Worked problems in antibody design against an Asp23/Gls24 family envelope stress response protein

The target is an Asp23/Gls24 family envelope stress response protein from Rubrobacteraceae: MAGELLQLARAASRAALAVEGVAALGTGRFAEAATYEGGEKVTGVVVKDGEVEVHVILSYPLPKPVPQIAGEVAERVSSDTGGRRATVVVEDLEVER
The starting design is an antibody Fv, each chain numbered sequentially as shown: VH: EVQLVQSGAEVKKPGESLRISCKGSGYSTIFRFMEWVRQMPGKGLEWMGDIIPIVDDTNYSPSFQGHVTISADKSISTAYLQWSSLKASDTAMYYCARASHGAPTAMGYWGQGTLVTVSS VL: DIVMTQTPLSLPVTPGEPASISCKSSQSLSRGSGGNNYLTWYLQKPGQSPQLLIYWASKRASGVPDRFSGSGSGTDFTLKISRVEAEDVGVYYCQNSTHYQRTFGQGTKLEIK
Every structure here is modelled, and every effect on binding is a computed judgement drawn from how a structure prediction model rated the interface; nothing has been measured.

The first candidate combines heavy R32L/D57S with light W56Q. In the starting design, heavy Arg32 (CDR-H1) uses its side chain to hydrogen-bond to the backbone of the target's Ala23. Heavy Asp57 (CDR-H2) lies against the target's Arg10, and pairs with the target's Arg14 through a salt bridge and a backbone hydrogen bond. Light Trp56 (CDR-L2) packs on the target's Glu20. What happens when all three change?
Prediction: computed binding goes down sharply, and the starting design remains the running best. The model finds no reliable pose, so there are no new contacts to read. Serine cannot replace aspartate's charge beside Arg14, which may contribute, but the three mutations are not separated.

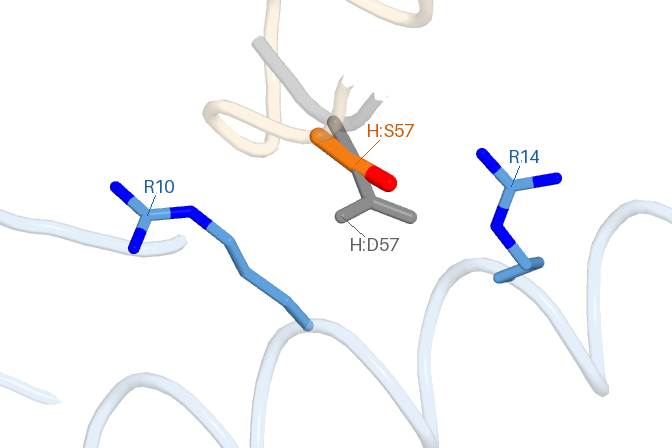
Close-up of heavy D57S laid onto the earlier design's pose, old side chain gray, new one orange, and the target's Arg10 and Arg14 blue. The close-ups each come from a single predicted structure, whose polar contacts are dashed; the discussion ignores those that don't recur across predictions.

The next candidate is heavy H101P alone. His101, in CDR-H3, packs on the target's Ser59, Val95 and Glu96. Can proline take its place?
Prediction: the mutation is expected to hurt, and the running best stands. Pro101 only grazes Ser59. The smaller side chain probably covers too little of the target in this setting.

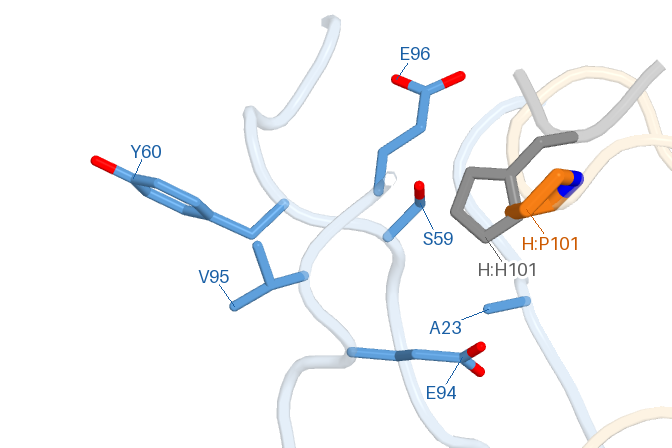
Close-up of heavy H101P with the target's Ala23, Ser59, Tyr60, Glu94, Val95 and Glu96.

Now take heavy G26E/D57Y/Y109L. Gly26 (CDR-H1) has no steady contact with the target, Asp57 holds Arg14 and lies against Arg10 as before, and Tyr109 (CDR-H3) only brushes the target's Glu96. Does this set help or hurt?
Prediction: the candidate underperforms in silico by a wide margin, so nothing is carried forward. Again no dependable pose emerges. Tyrosine at 57 offers no negative charge to the two target arginines, a plausible part of the problem, though the other two mutations may share in it.

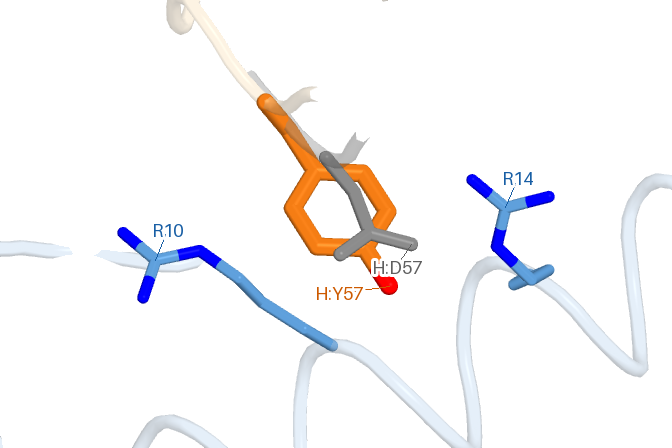
Close-up of heavy D57Y laid onto the earlier design's pose, with the target's Arg10 and Arg14.

Heavy F33Y adds a single hydroxyl group. Phe33, in CDR-H1, packs on the target's Arg14 and Leu17. How much can so small a mutation matter?
Prediction: a great deal. Computed binding drops steeply, the pose is no longer trustworthy, and the running best is unchanged. The added polarity may sit badly beside Leu17, but without a reliable pose the contacts cannot confirm it.

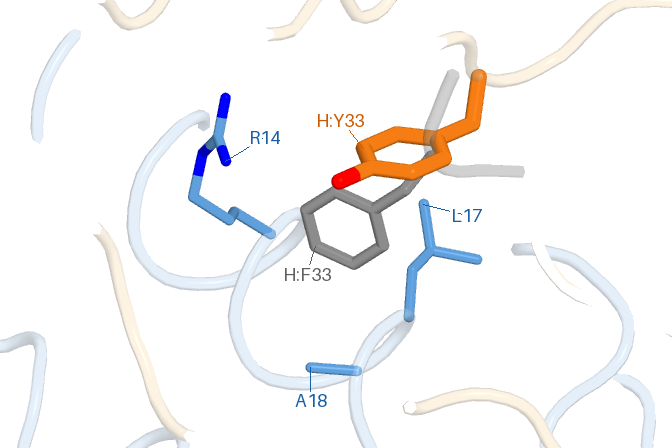
Close-up of heavy F33Y laid onto the earlier design's pose, with the target's Arg14, Leu17 and Ala18.

Heavy R32F tests position 32 by itself. Arg32 makes its side-chain hydrogen bond to the backbone of the target's Ala23. Is an aromatic ring an adequate substitute?
Prediction: it is expected to hurt, and arginine stays. Phe32 does no more than skim Ala23. Its side chain cannot form a hydrogen bond, which probably accounts for some of the loss.

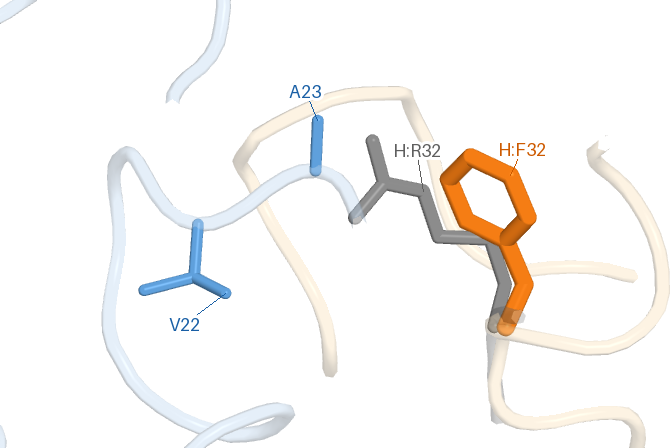
Close-up of heavy R32F with the target's Val22 and Ala23.

Heavy R98N removes a positive charge from CDR-H3. Arg98 has no steady contact with the target. Does the mutation register at all?
Prediction: computed binding holds about level, so the running best is kept. Asn98 makes no steady contact either. Elsewhere, light Tyr38 gains a hydrogen bond to the target's Glu72 while heavy Arg32 loses its bond to Ala23's backbone; these shifts may offset each other.

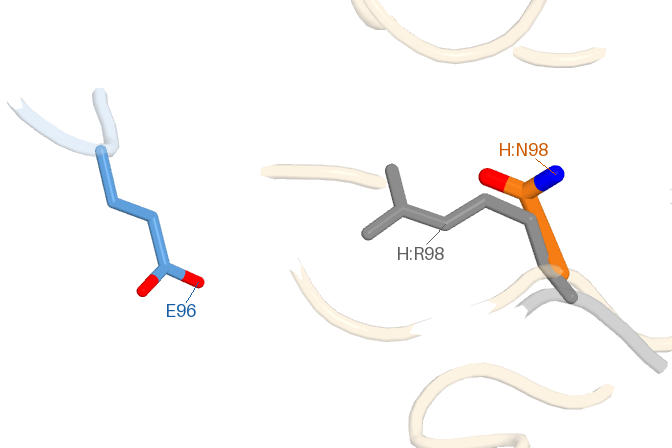
Close-up of heavy R98N with the target's Glu96.

The following candidate is heavy S28N/F31Y/G102Q. Ser28 (CDR-H1) has no steady target contact, Phe31 (CDR-H1) packs on the target's Ala24, and Gly102 (CDR-H3) lightly touches the target's Glu20 and Gly21. What do three more polar residues bring?
Prediction: no real change, and none of them is carried forward. Asn28's side chain hydrogen-bonds to Ala23's backbone, Tyr31 packs on the target's Leu17, Ala24 and Leu25, and Gln102 just reaches Glu20. Against that, heavy Arg32 loses its bond to Ala23's backbone and light Lys59 its salt bridge with Glu20, so gains and losses may cancel.

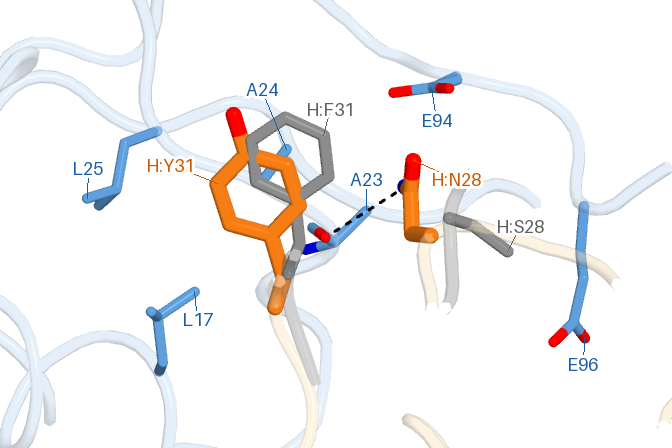
Close-up of heavy S28N/F31Y with the target's Leu17, Ala23, Ala24, Leu25, Glu94 and Glu96.

Light Y100H alters CDR-L3. Tyr100 packs on the target's Arg14 and hydrogen-bonds to the target's Asp80. Is this tyrosine essential?
Prediction: apparently not, since the candidate performs about as well as the running best, which stays in place. His100 has no steady target contact, yet light Tyr38 now packs on and hydrogen-bonds to the target's Glu72, perhaps making up the difference.

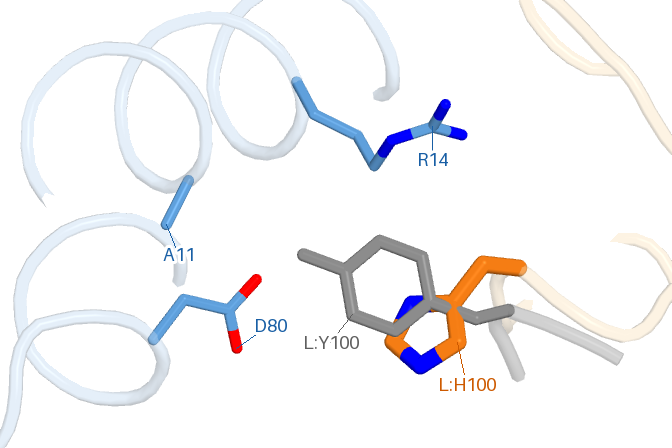
Close-up of light Y100H with the target's Ala11, Arg14 and Asp80.

Next comes heavy Y27M/P104F with light Y55F. Heavy Tyr27 (CDR-H1) packs on the target's Arg97, heavy Pro104 (CDR-H3) packs on the target's Leu17, Ala18 and Val19, and light Tyr55, a framework residue, has no steady contact. Does the interface tolerate the swap?
Prediction: computed binding collapses, and the running best remains. With no credible pose, the contacts do not explain the result. The bulkier phenylalanine at 104 may crowd the site, but no single mutation can be blamed.

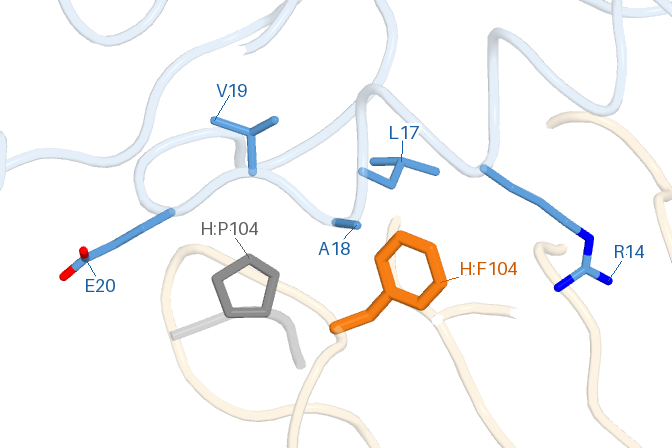
Close-up of heavy P104F with the target's Arg14, Leu17, Ala18, Val19 and Glu20.

Heavy D57N changes Asp57 alone, keeping its size nearly the same while removing its charge. Asp57 has its salt bridge and backbone hydrogen bond to Arg14 and its packing on Arg10. Are hydrogen bonds enough here?
Prediction: the mutation is expected to hurt, so aspartate stays. Asn57 packs on Arg14, its side chain bonds to Arg14 and to Arg10's backbone, and its own backbone bond to Arg14 survives. Heavy His101 and light Tyr38 even gain hydrogen bonds, to the target's Glu96 and Glu72. The missing negative charge is the likely cause.

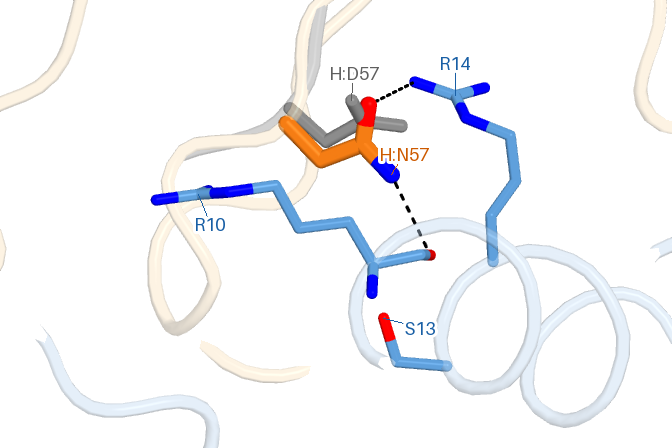
Close-up of heavy D57N with the target's Arg10, Ser13 and Arg14.

Heavy V55D places an acid in CDR-H2. Val55 packs on the target's Ser13 and Val42, and its backbone hydrogen-bonds to Arg10. Is a charged side chain welcome here?
Prediction: computed binding goes up by a large margin, and heavy Asp55 is carried forward in a new running best. Its side chain hydrogen-bonds to the target's Thr43, both side chain and backbone, and packs on Lys41, Val42 and Thr43. Light Arg31 also comes to pack on the target's Arg76. An acid near Lys41 and the polar Thr43 is probably a better match than valine.

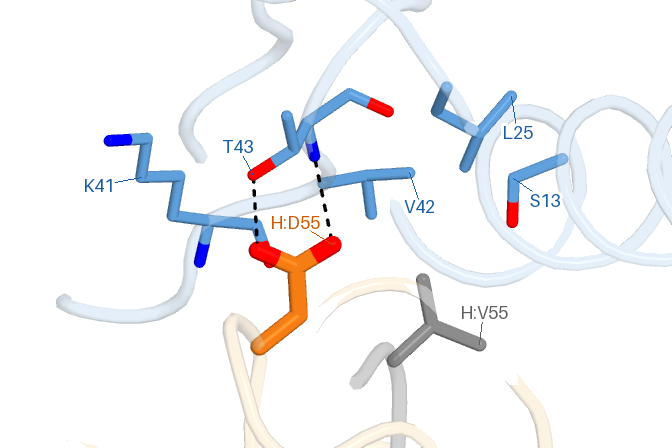
Close-up of heavy V55D with the target's Ser13, Leu25, Lys41, Val42 and Thr43.

On this running best, consider heavy I54R/D55H/H101Y. Ile54 (CDR-H2) merely brushes Thr43, and Asp55 has the contacts just described. His101 now packs on the target's Ala23, Ser59, Glu94, Val95 and Glu96, with a backbone hydrogen bond to Glu96. Where does the trio lead?
Prediction: far down, and Asp55 is retained. The pose shifts. Arg54 gains a salt bridge with Glu94 and packs on Ala24, His55 bonds to Leu25's backbone and packs on Leu25 and Thr43, and Tyr101 packs only on Glu20. Heavy Arg32 bonds to Val22's backbone and heavy Thr58's backbone to Arg10, but heavy Phe31, Phe33 and Asp57 lose packing on Ala24, Arg14 and Arg10. That lost packing probably outweighs the new salt bridge.

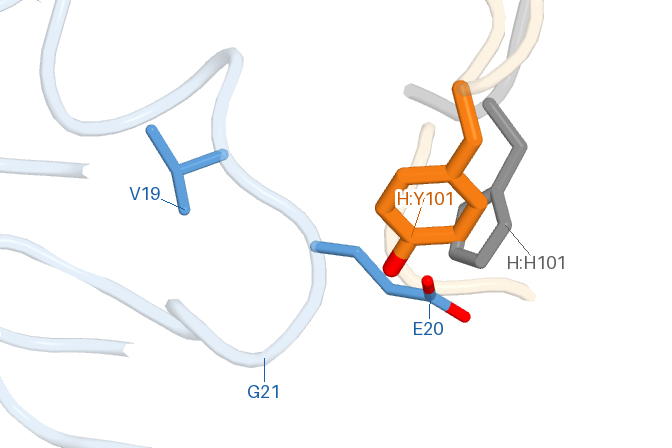
Close-up of heavy H101Y, the old binder laid onto the new pose, with the target's Val19, Glu20 and Gly21.

Heavy D57E/T58Y joins light Y38R in the next candidate. Asp57 now has salt bridges with both Arg10 and Arg14, packs on Arg10 and keeps its backbone bond to Arg14. Heavy Thr58 skims Arg14, while light Tyr38 (CDR-L1) packs on and hydrogen-bonds to Arg76. Will a longer acid serve as well?
Prediction: the candidate underperforms badly in silico, and the running best holds. Glu57 keeps the Arg14 salt bridge and the Arg10 packing and gains a hydrogen bond to Ser13, but its salt bridge with Arg10 is gone. Tyr58 has no steady contact. Light Arg38 bonds to Ala18's backbone but sits near Arg76, and light Arg31 leaves Arg76, while light His99 gains a backbone bond to Arg14. Repulsion between Arg38 and Arg76 may contribute; the mutations are not separated.

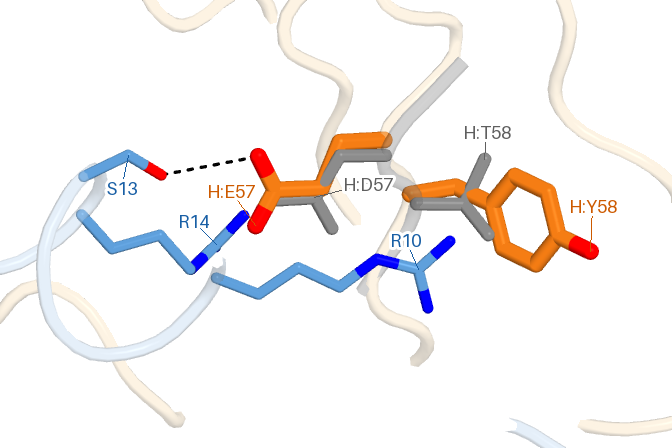
Close-up of heavy D57E/T58Y with the target's Arg10, Ser13 and Arg14.

Light G32Y puts a large side chain in CDR-L1, where Gly32 slightly touches the target's Glu75 and Arg76. Does more contact mean better binding?
Prediction: not here. The result is about even, and glycine stays. Tyr32 packs on Arg76, Ser79 and Asp80 and hydrogen-bonds to Asp80. However, light Arg31 leaves Arg76, heavy Tyr109 loses a hydrogen bond to Glu96, and heavy Asp56 comes near Glu40, a like charge. These costs may absorb the gain.

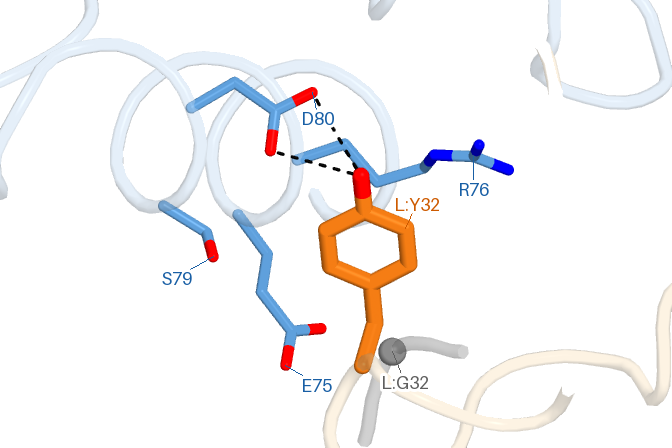
Close-up of light G32Y with the target's Glu75, Arg76, Ser79 and Asp80.

Heavy S28N returns, this time alone and on the Asp55 background, where Ser28 grazes the target's Glu94. Does it move the prediction?
Prediction: hardly, so serine is kept. Asn28 also just grazes Glu94, which fits the flat result, although heavy Gly102 loses a backbone-to-backbone hydrogen bond with Gly21.

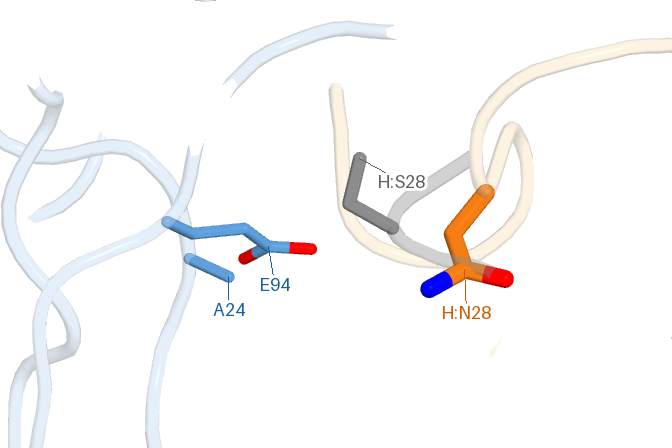
Close-up of heavy S28N with the target's Ala24 and Glu94.

Heavy D57E now appears with light R31D/H99D. Asp57 bridges Arg10 and Arg14, and light Arg31 (CDR-L1) packs on Arg76. Light His99 (CDR-L3) packs on Arg14, Ala15 and Ala18 and hydrogen-bonds to Arg76 and Asp80. Do extra acids suit this arginine-rich patch?
Prediction: computed binding plunges, and the running best is untouched. No firm pose results. Asp99 might be repelled by the target's Asp80, but the combination leaves the cause open.

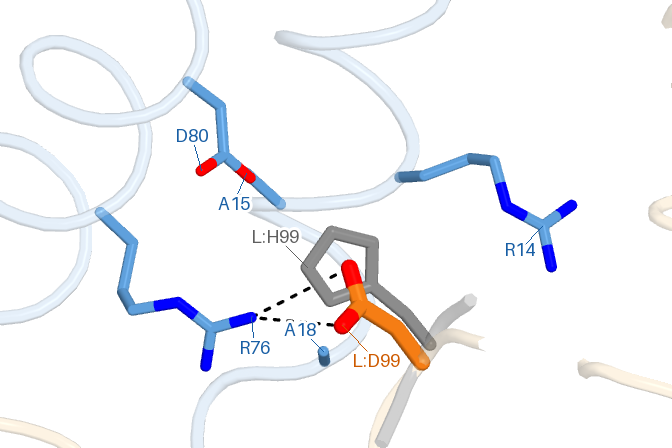
Close-up of light H99D with the target's Arg14, Ala15, Ala18, Arg76 and Asp80.

The next candidate pairs heavy H101P/G102R with light Y100F. His101 has its broad packing and backbone bond to Glu96, Gly102 shares a backbone-to-backbone hydrogen bond with Gly21, and light Tyr100 hydrogen-bonds to Asp80. What does the combination do?
Prediction: it outperforms the running best in silico, and all three mutations are carried forward alongside Asp55. Pro101 packs on Gly21, Val22, Ala23 and Ser59 and takes up a backbone-to-backbone bond with Gly21. Arg102 forms a salt bridge with Glu96, packs on Pro61 and bonds to its backbone. Phe100 packs on Asp80 without the hydrogen bond. Heavy Tyr109 and light Arg31 lose contacts with Glu96 and Arg76. The new charge pairing probably helps, but credit belongs to the set.

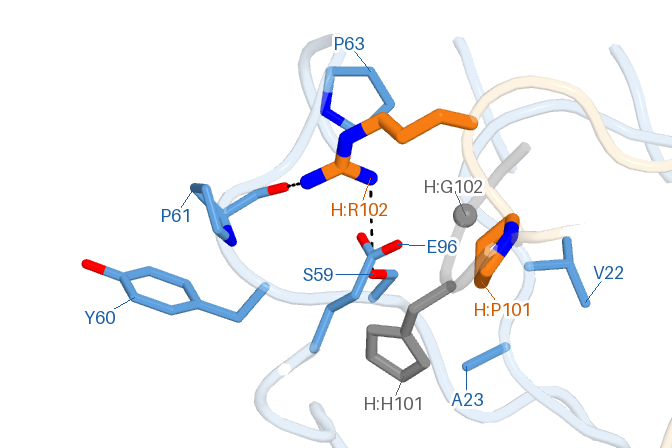
Close-up of heavy H101P/G102R with the target's Val22, Ala23, Ser59, Tyr60, Pro61, Pro63 and Glu96.

Light G34F adds an aromatic ring in CDR-L1, where Gly34 has no steady target contact. Is there room for improvement?
Prediction: computed binding barely moves, and glycine remains. Phe34 packs on the target's Gly71, Glu72 and Glu75, but heavy Pro101 loses packing on Gly21 and light His99 its hydrogen bond to Arg76, which may balance the gain.

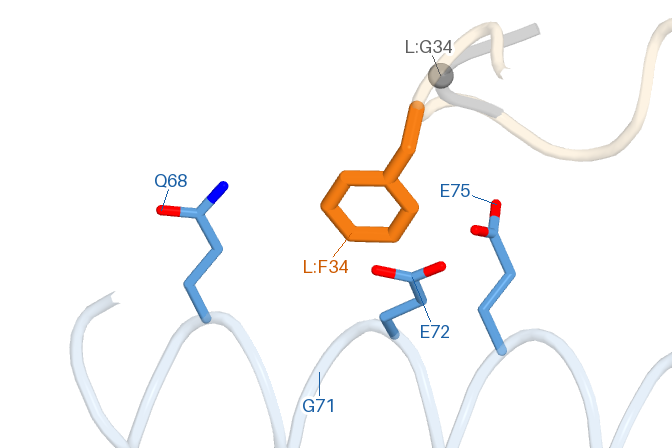
Close-up of light G34F with the target's Gln68, Gly71, Glu72 and Glu75.

The overall best is therefore the design with heavy V55D/H101P/G102R and light Y100F, predicted to bind far better than the start: VH: EVQLVQSGAEVKKPGESLRISCKGSGYSTIFRFMEWVRQMPGKGLEWMGDIIPIDDDTNYSPSFQGHVTISADKSISTAYLQWSSLKASDTAMYYCARASPRAPTAMGYWGQGTLVTVSS VL: DIVMTQTPLSLPVTPGEPASISCKSSQSLSRGSGGNNYLTWYLQKPGQSPQLLIYWASKRASGVPDRFSGSGSGTDFTLKISRVEAEDVGVYYCQNSTHFQRTFGQGTKLEIK

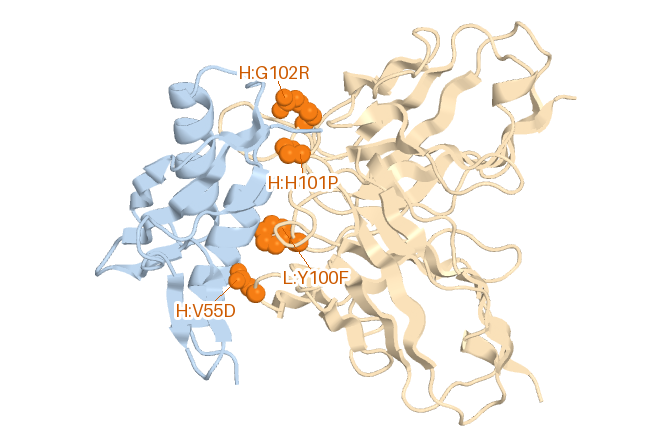
The whole final complex, target pale blue and binder pale orange, with side chains that differ from the start as orange spheres.

What do the predictions favor against this target? In CDR-H2, they favor acids matched to its basic and polar groups. Heavy Asp55 meets Lys41 and Thr43, and is the clearest single gain. Heavy Asp57 faces Arg10 and Arg14; losing its charge alone is expected to hurt, and glutamate appears only in failing combinations. In CDR-H1, position 33 favors phenylalanine over tyrosine beside Arg14 and Leu17, and position 32 favors arginine over phenylalanine, although its bond to Ala23 can vanish without a predicted loss.

In CDR-H3, arginine at 102 can pair with Glu96, but its value is shown only together with Pro101 and light Phe100. Proline at 101 hurts alone in the starting design, so its worth seems to depend on its surroundings. Light position 100 is tolerant: histidine is neutral, and phenylalanine belongs to a winning set. Avoid giving up Asp57's charge, adding polarity at Phe33, or counting new contacts as progress when others are lost. Treat like charges near Arg76 or Asp80 with caution, since those cases were never isolated.